User: The target is a DUF2313 domain-containing protein from Paenibacillus.

Target sequence: MYPKLVAPFEIIPFEIMTKKEAKQYFDWFVLQIPTRIDTLIAHYVETLGGGKEELDLSQESLVNLWKWFIQRIEMVPKTKEELEEDVDAAPDWLKEEVANNTLKFSEFTSSLIIDVGIYFGSVFLNEMRTLEWGIIHKPKNHVDINRPVITGFKKMELNPISVVNNSSLAIVEKNSNENQLFELYNIWKEYL

Starting minibinder: MHRILLTLQVIASGLSRNATLAVPVIFRLFYRLANGTPEEKEEYKRRLRKLARLFKENLGEFSEEEIEVINKIFDMVDDYIKSQ

Computed backbone of the complex, before any changes:
């Protein structure tokens, strides 16, 4: 069992947040970062991933983390209601393929993905003084609108939770590579 | 294949909300294409080609930037298919 990240206030959909609501979420999220990293490291040690020194926020530690994490990815079926909501939200031309996507990450895996993402983002901040957590305020249709992201890259912002989520989907689809997250780190460095 | 998938993830990070529903679908089909049996590969090629056609029929839903990026994604998929 892995502790969920739970806010002490209602989280409305990010796409409809006001700037004030987005800042409330962001300020809370940033305050959680040290605790979430500690929680992840404790779980790594408790489940025999290795010693805590192996997760030292270095870029090399991403290999240790990813190798351990990919063994903990669990998929569960969507409920009928969840699938219907996904199909209803999709544009018409995508509905058939969205209807075929019947699996989701378990709550355990989803909670780990958040913390692996926080860890991944924190590795960047540990290495690069020009990077920082920030909020995307525009354009209104941005995929990461109102979400915490790493800012300071050229041309784009990094949502490290989203990157880990997408990389986890690649593992599920039998594209497994224990170096994947480390390689993504090095590719993102090209946008400094 | 691995390098292509990493490149696609970085490209997708720059997309708007309208594109984020399409990109995971394209990636999932592409992952399955890459790892499928010969029969599975033909099915996923068909579904990817259908999706590319449907995208072209619905361009009005996307900005010029989104169209450019999604076209690059489909081009990389097509190049992969041709290289097999």
């Amino acid at each position: 069992m892995y502790p969920k990240l739970v806010a002490p206030f209602e989280i409305i959909p990010f796409e409809i947040m006001t700037k004030k609501e987005a800042k409330q979420y962001f300020d809370w999220f940033v305050l959680q970062i040290p605790t979430r990293i500690d929680t992840l490291i404790a779980h790594y040690v408790e489940t025999l991933g290795g010693g805590k020194e192996e997760l030292d926020l270095s870029q090399e530690s991403l290999v240790n983390l990813w190798k351990w994490f990919i063994q903990r990815i669990e998929m569960v079926p969507k409920t009928k209601e969840e699938l219907e909501e996904d199909v209803d939200a999709a544009p018409d031309w995508l509905k058939e393929e969205v209807a075929n996507n019947t699996l989701k990450f378990s709550e355990f895996t989803s909670s780990l993905i958040i913390d692996v993402g926080i860890y991944f983002g924190s590795v960047f901040l540990n290495e690069m003084r020009t990077l920082e957590w920030g909020i995307i305020h525009k354009p209104k249709n941005h995929v990461d609108i109102n979400r915490p992201v790493i800012t300071g890259f050229k041309k784009m912002e990094l949502n490290p939770i989203s990157v880990v989520n997408n990389s986890s989907l690649a593992i599920v689809e039998k594209n497994s590579n224990e170096n994947q997250l480390f390689e993504l780190y090095n590719i993102w460095k090209e946008y400094l | 294949m691995h390098r292509i998938l990493l490149t696609l993830q970085v490209i997708a990070s720059g997309l708007s909300r309208n594109a984020t529903l399409a990109v995971p679908v394209i990636f999932r089909l592409f992952y399955r294409l890459a790892n499928g049996t010969p029969e599975e590969k033909e099915e996923y090629k068909r579904r990817l080609r259908k999706l590319a056609r449907l995208f072209k029929e619905n361009l009005g839903e996307f900005s010029e930037e989104e169209i450019e990026v999604i076209n690059k994604i489909f081009d990389m998929v097509d190049d992969y298919i041709k290289s097999q």

All structures and binding effects here are computed predictions that only experiments could confirm.

The first candidate is p.Arg3His/p.Val25Ile. The binder's Arg3 grazes target Ile187 and Glu190, and its Val25 rests on target Leu94 and Glu97. What happens?

Advisor: The modelled interaction is essentially unchanged, so the starting design remains the running best. His3 lies against target Ile187, and Ile25 keeps valine's partners. Binder Leu21 gains contact with target Ala90, while binder Arg17 loses its salt bridge to target Glu15, so gains and losses may cancel.

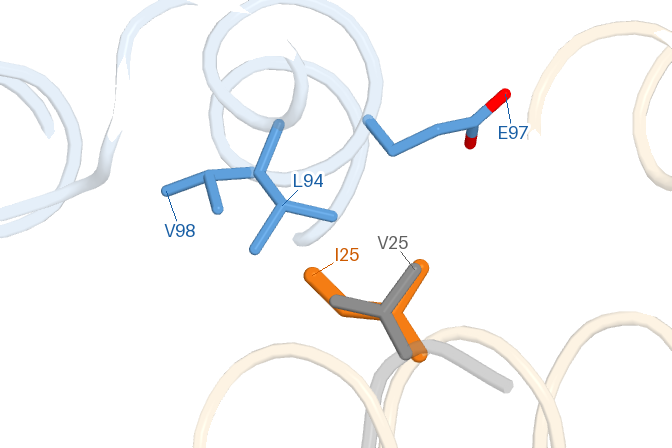
The p.Val25Ile edit beside target Leu94, Glu97 and Val98, with the old side chain in gray, the new one in orange and target residues in blue. The close-ups each come from a single predicted structure, whose polar contacts are dashed; some don't hold up in repeat predictions, and the text doesn't count them.

User: What about p.Leu15Ile/p.Arg47Asn? Leu15, in a binder loop, brushes target Val143, and Arg47 in the third helix forms a salt bridge with target Glu97.

Advisor: The modelled interaction gets much weaker, and the pair is dropped. The binder has no reliable placement, so there are no new contacts to read. Short, neutral asparagine cannot replace a salt bridge, but a branched isoleucine could also strain the loop.

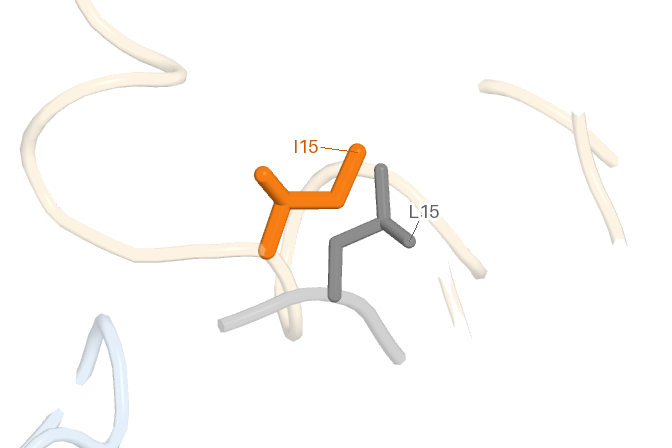
The p.Leu15Ile edit, with no target residue near enough to be drawn.

User: In p.Arg32Lys/p.Phe55Asp, the original Arg32 lies along target Glu173 and pairs with its charge, while Phe55 sits against target Trp93. How does that fare?

Advisor: Far weaker in the model, so neither edit stays. The prediction settles on no dependable arrangement. Lysine preserves the positive charge, whereas aspartate puts a carboxylate where an aromatic ring met tryptophan. That makes Asp55 the likelier culprit, though it is not tested alone.

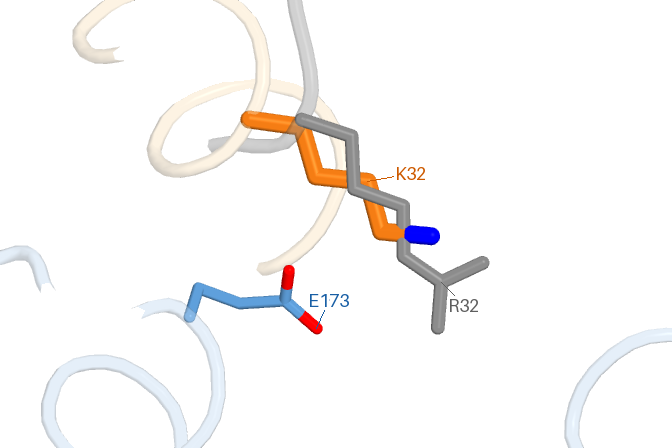
The p.Arg32Lys edit beside target Glu173.

User: Next is p.Leu54Glu/p.Glu61Tyr. Both original residues meet target Trp93, Leu54 by packing and Glu61 through a hydrogen bond.

Advisor: This candidate weakens the modelled interaction and is set aside. Glu54 still touches the tryptophan, but Tyr61 finds no lasting partner. Binder Ala22 and Phe55 lose contact with Trp93, and binder Arg28 stops packing against target Glu173. The added charge or the bulky ring may unsettle the fit around the tryptophan.

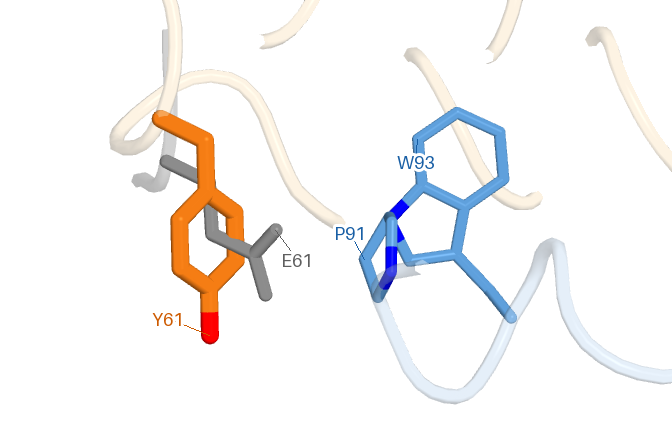
The p.Glu61Tyr edit near target Pro91 and Trp93.

User: And p.Ser13Gln/p.Val25Ile? Ser13, in the loop after the binder's first helix, touches target Trp188, and Val25 contacts target Leu94 and Glu97.

Advisor: The modelled interaction gets stronger, making this the running best. Gln13 lightly touches a broad target patch, including Ser162, Val163, Asn166 and Trp188, and Ile25 rests on Glu97. Binder Leu21 now meets target Ala90 and Leu94, although the salt bridge from binder Arg17 disappears. Ile25 brought no net gain alongside His3, so glutamine's longer reach is a plausible explanation, if an unproven one.

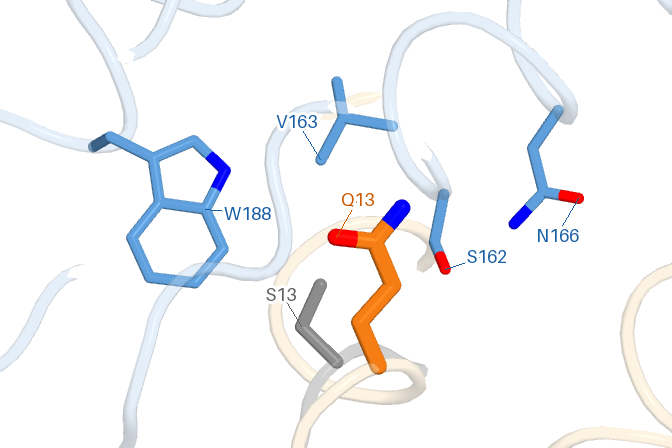
The p.Ser13Gln edit among target Ser162, Val163, Asn166 and Trp188.

User: On that background, take p.Leu6Phe/p.Ile11Val, both in the first helix. Leu6 nestles against target Glu183, Leu184 and Ile187, and Ile11 just reaches target Tyr191.

Advisor: The result is a weaker modelled interaction, and the running best stands. Phe6 keeps target Leu184 and Ile187 but trades Glu183 for Gln180, while Val11 has no consistent contact. Binder Val10 also loses target Ile187, suggesting that the larger ring may nudge the helix out of position.

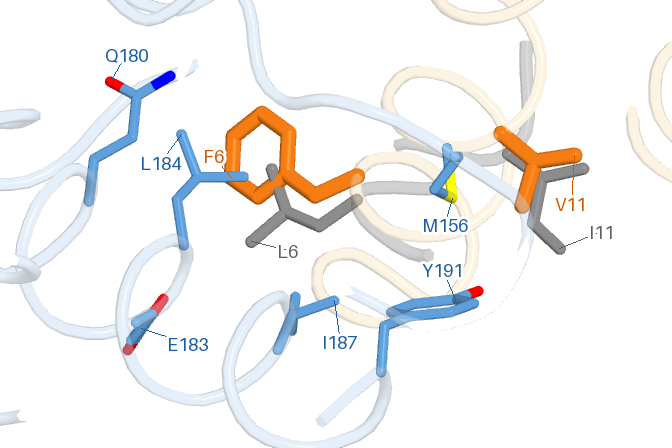
The p.Leu6Phe/p.Ile11Val edits with target Gln180, Glu183, Leu184, Ile187 and Tyr191.

User: What does p.Arg17Gln/p.Leu29Met do? In the second helix, Arg17 now only skims target Asn141 and Val143, and Leu29 leans on target Glu97.

Advisor: It makes the modelled interaction weaker and is not kept. Gln17 packs against target Val143, and Met29 stays on Glu97. Binder Arg28 and Leu51 pick up target Leu169 and Leu94, respectively, but binder Ile25 loses Glu97 and binder Glu61 loses its hydrogen bond to Trp93. These mixed shifts offer no clear cause.

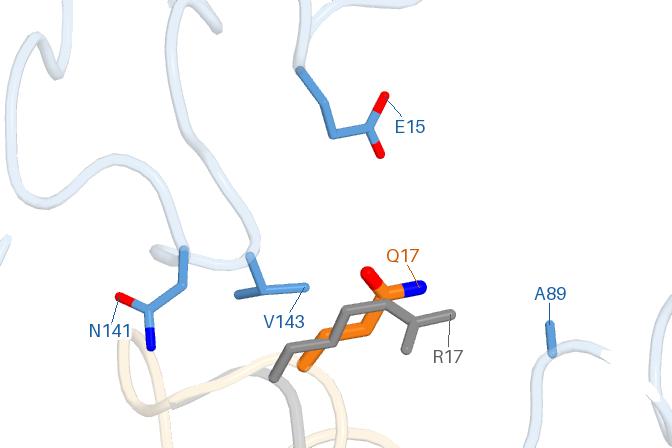
The p.Arg17Gln edit with target Glu15, Asn141 and Val143.

User: Consider p.Gln9Tyr/p.Leu51Arg. Gln9 makes glancing contact with target Asn166 and Ser167, while Leu51 is tucked against target Trp93 and Glu97.

Advisor: The modelled interaction weakens sharply, and both edits are discarded. No trustworthy bound structure emerges. Arginine might seem a match for Glu97, but it brings a charge into leucine's packing site beside Trp93. Tyrosine could also be too bulky at binder position 9.

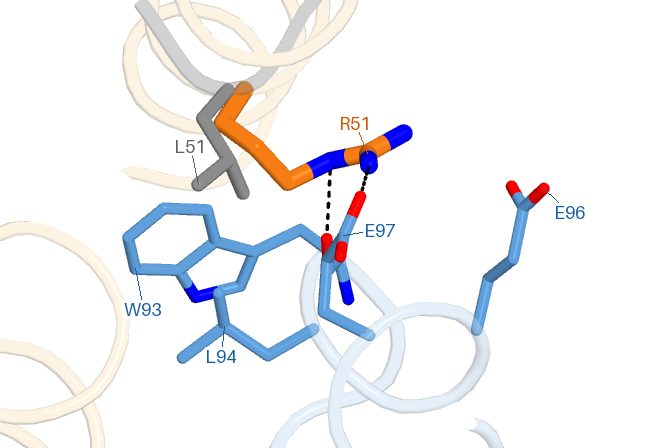
The p.Leu51Arg edit near target Trp93, Leu94, Glu96 and Glu97.

User: How about p.Asn35Tyr/p.Arg47Gln? Asn35 hydrogen-bonds to the backbone of target Glu173, and Arg47 has its salt bridge to target Glu97.

Advisor: Here the modelled interaction is much weaker, leaving the running best in place. The binder's position is too uncertain to assign contacts. Both neutral replacements for Arg47 accompany large losses, which suggests its charge matters. Each comes with another edit, however, and here tyrosine may also disrupt the backbone hydrogen bond.

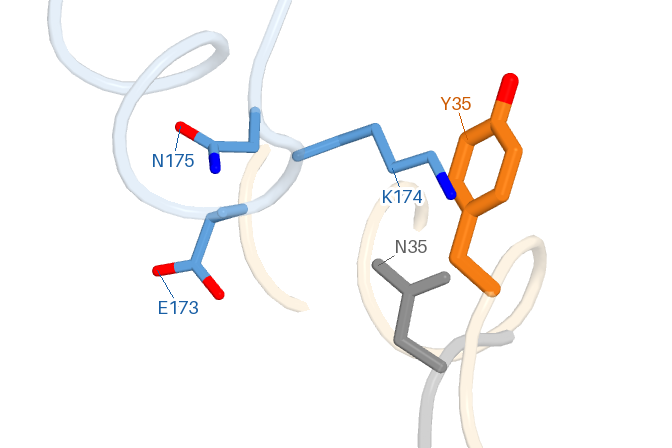
The p.Asn35Tyr edit beside target Glu173, Lys174 and Asn175.

User: Then comes p.Val10Ile/p.Asn35Ser. Val10 fits against target Ile187, Trp188 and Tyr191, and Asn35 bonds to the target backbone at Glu173.

Advisor: The modelled interaction loses strength, so the pair goes no further. Ile10 gains target Leu184 but gives up Tyr191. Ser35 only brushes target Glu173 through Asn175, apparently too short to keep the hydrogen bond. A new backbone hydrogen bond between binder Tyr31 and target Asn175 does not seem to compensate.

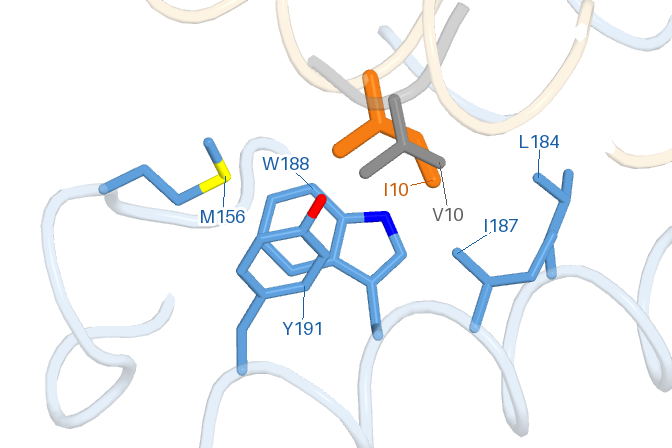
The p.Val10Ile edit among target Leu184, Ile187, Trp188 and Tyr191.

User: What follows from p.Leu6Ile/p.Arg28Ile? Leu6 contacts target Glu183, Leu184 and Ile187. Arg28 hydrogen-bonds to target Asn101 and the Glu97 backbone, and lies against Asn101 and Glu173.

Advisor: A weaker modelled interaction, and the running best holds. Ile28 keeps only target Glu173, as its side chain cannot form hydrogen bonds. Ile6 loses target Glu183, and binder Val10 slips off Ile187, just as with Phe6. Either edit could be responsible, and the loss comes despite binder Arg17 regaining its salt bridge to target Glu15.

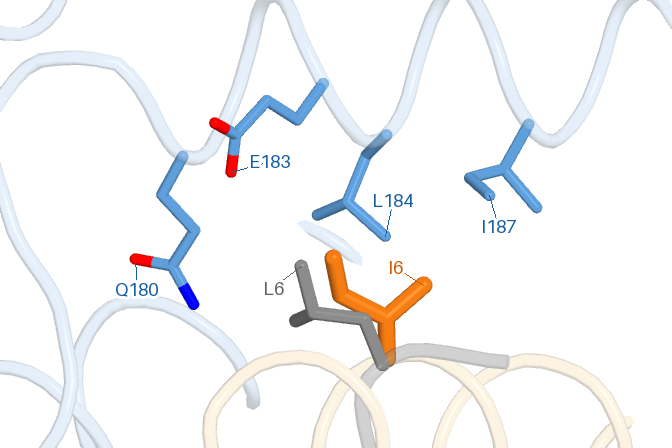
The p.Leu6Ile edit with target Gln180, Glu183, Leu184 and Ile187.

User: Now p.Leu29His/p.Glu61Tyr. Leu29 rests on target Glu97, and Glu61 hydrogen-bonds to target Trp93.

Advisor: The modelled interaction becomes far weaker, and the candidate is rejected. His29 does add a hydrogen bond to target Glu97, and Tyr61 meets target Pro91. Yet binder Ala22 and Phe55 come away from Trp93, as in the earlier Tyr61 candidate. That repetition suggests the tyrosine disturbs this cluster, though His29 may contribute.

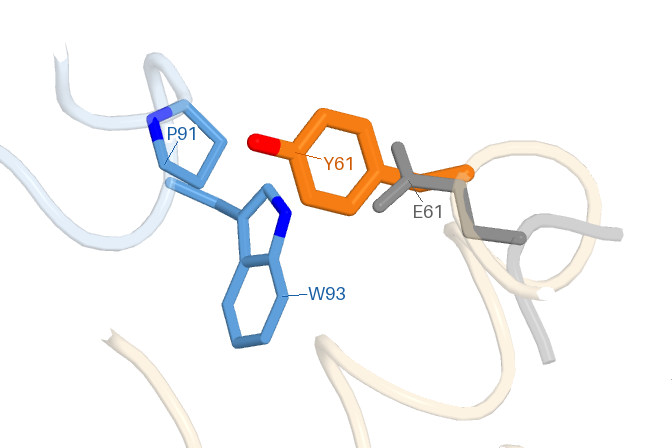
The p.Glu61Tyr edit next to target Pro91 and Trp93.

User: What of p.Ile11Ala/p.Lys45Ala? Ile11 hardly reaches target Tyr191, and Lys45, in the third helix, has no regular target contact.

Advisor: With these edits the modelled interaction gets stronger, and both join the running best. Ala11 still grazes target Tyr191, Ala45 stays clear of the interface, and binder Leu15 gains a backbone-to-backbone hydrogen bond with target Val143. The edited residues' own contacts do not explain the gain. Alanine favors helices, so an indirect effect on the binder's shape is possible.

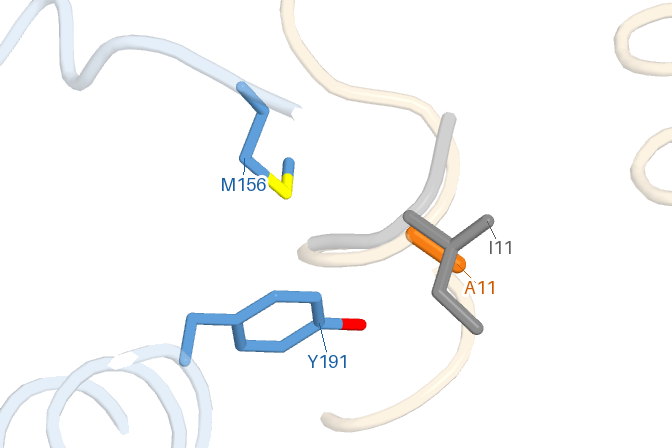
The p.Ile11Ala edit near target Met156 and Tyr191.

User: From there, take p.Thr7Val/p.Gln13Glu. Thr7 lightly touches target Ile187, and Gln13 now packs against target Val163 and Trp188.

Advisor: That gives a weaker modelled interaction, so the edits are left out. Val7 settles on target Ile187, and Glu13 keeps its packing while adding hydrogen bonds to target Ser162 and Asn166. However, binder Leu15 and Arg17 lose their backbone pairing with target Val143 and Asn141. The new bonds may pull the loop out of register.

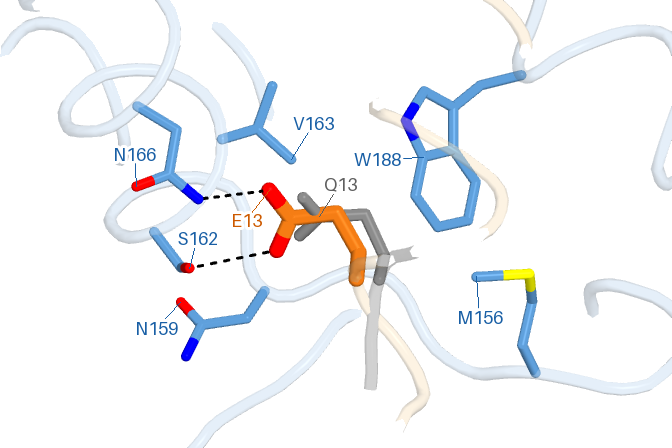
The p.Gln13Glu edit among target Ser162, Val163, Asn166 and Trp188.

User: And p.Asn18Asp/p.Glu64Asp? Asn18 sits against target Pro91, while Glu64, in the fourth helix, has no steady partner on the target.

Advisor: The modelled interaction strengthens, and this becomes the running best. Asp18 stays on target Pro91, Asp64 remains away from the interface, and binder Glu61 loses its hydrogen bond to target Trp93. The contacts leave the gain unexplained. Aspartate near the start of a helix can stabilize it, which might apply here.

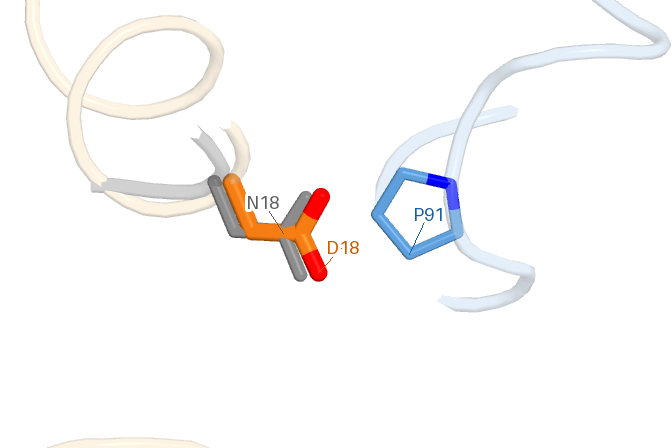
The p.Asn18Asp edit beside target Pro91.

User: Which design is best overall, and what does this target want from a binder?

Advisor: The best carries p.Ile11Ala/p.Ser13Gln/p.Asn18Asp/p.Val25Ile/p.Lys45Ala/p.Glu64Asp. Its modelled interaction is much stronger than the starting design's, and its interface is confidently predicted.

Final sequence: MHRILLTLQVAAQGLSRDATLAVPIIFRLFYRLANGTPEEKEEYARRLRKLARLFKENLGEFSDEEIEVINKIFDMVDDYIKSQ

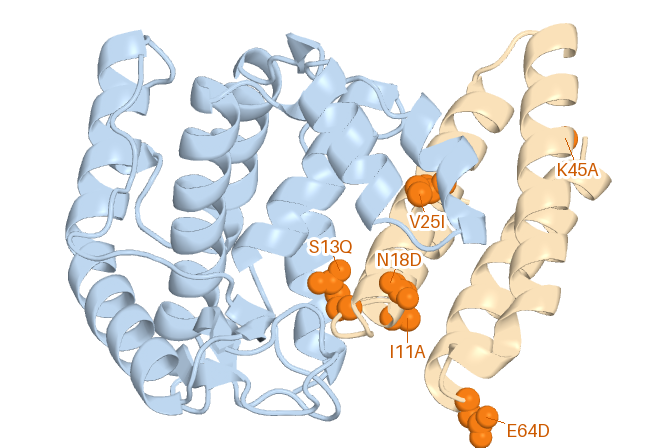
The final complex, with the target in pale blue, the binder in pale orange and side chains that differ from the start as orange spheres.

The predictions favor hydrophobic side chains around target Trp93 and Leu94, supplied by binder Leu21, Ala22, Leu51, Leu54, Phe55 and Phe62. On the target helix bearing Leu184, Ile187, Trp188 and Tyr191, they favor the aliphatic shapes of binder Leu6 and Val10, with small Ala11 and neutral Gln13 nearby.

The target's acidic residues suit positive partners: binder Arg47 for Glu97, Lys50 for Glu96 and Arg32 for Glu173. Binder Arg28 and Asn35 supply hydrogen bonds, and the backbone of binder Leu15 and Arg17 pairs with target Val143 and Asn141.

Since edits come in pairs, individual effects remain inferences. Still, the predictions favor avoiding charges at binder positions 51, 54 and 55, tyrosine at 61, removal of Arg28 or Arg47, and new side-chain contacts that come at the cost of backbone pairing or the packing around target Trp93.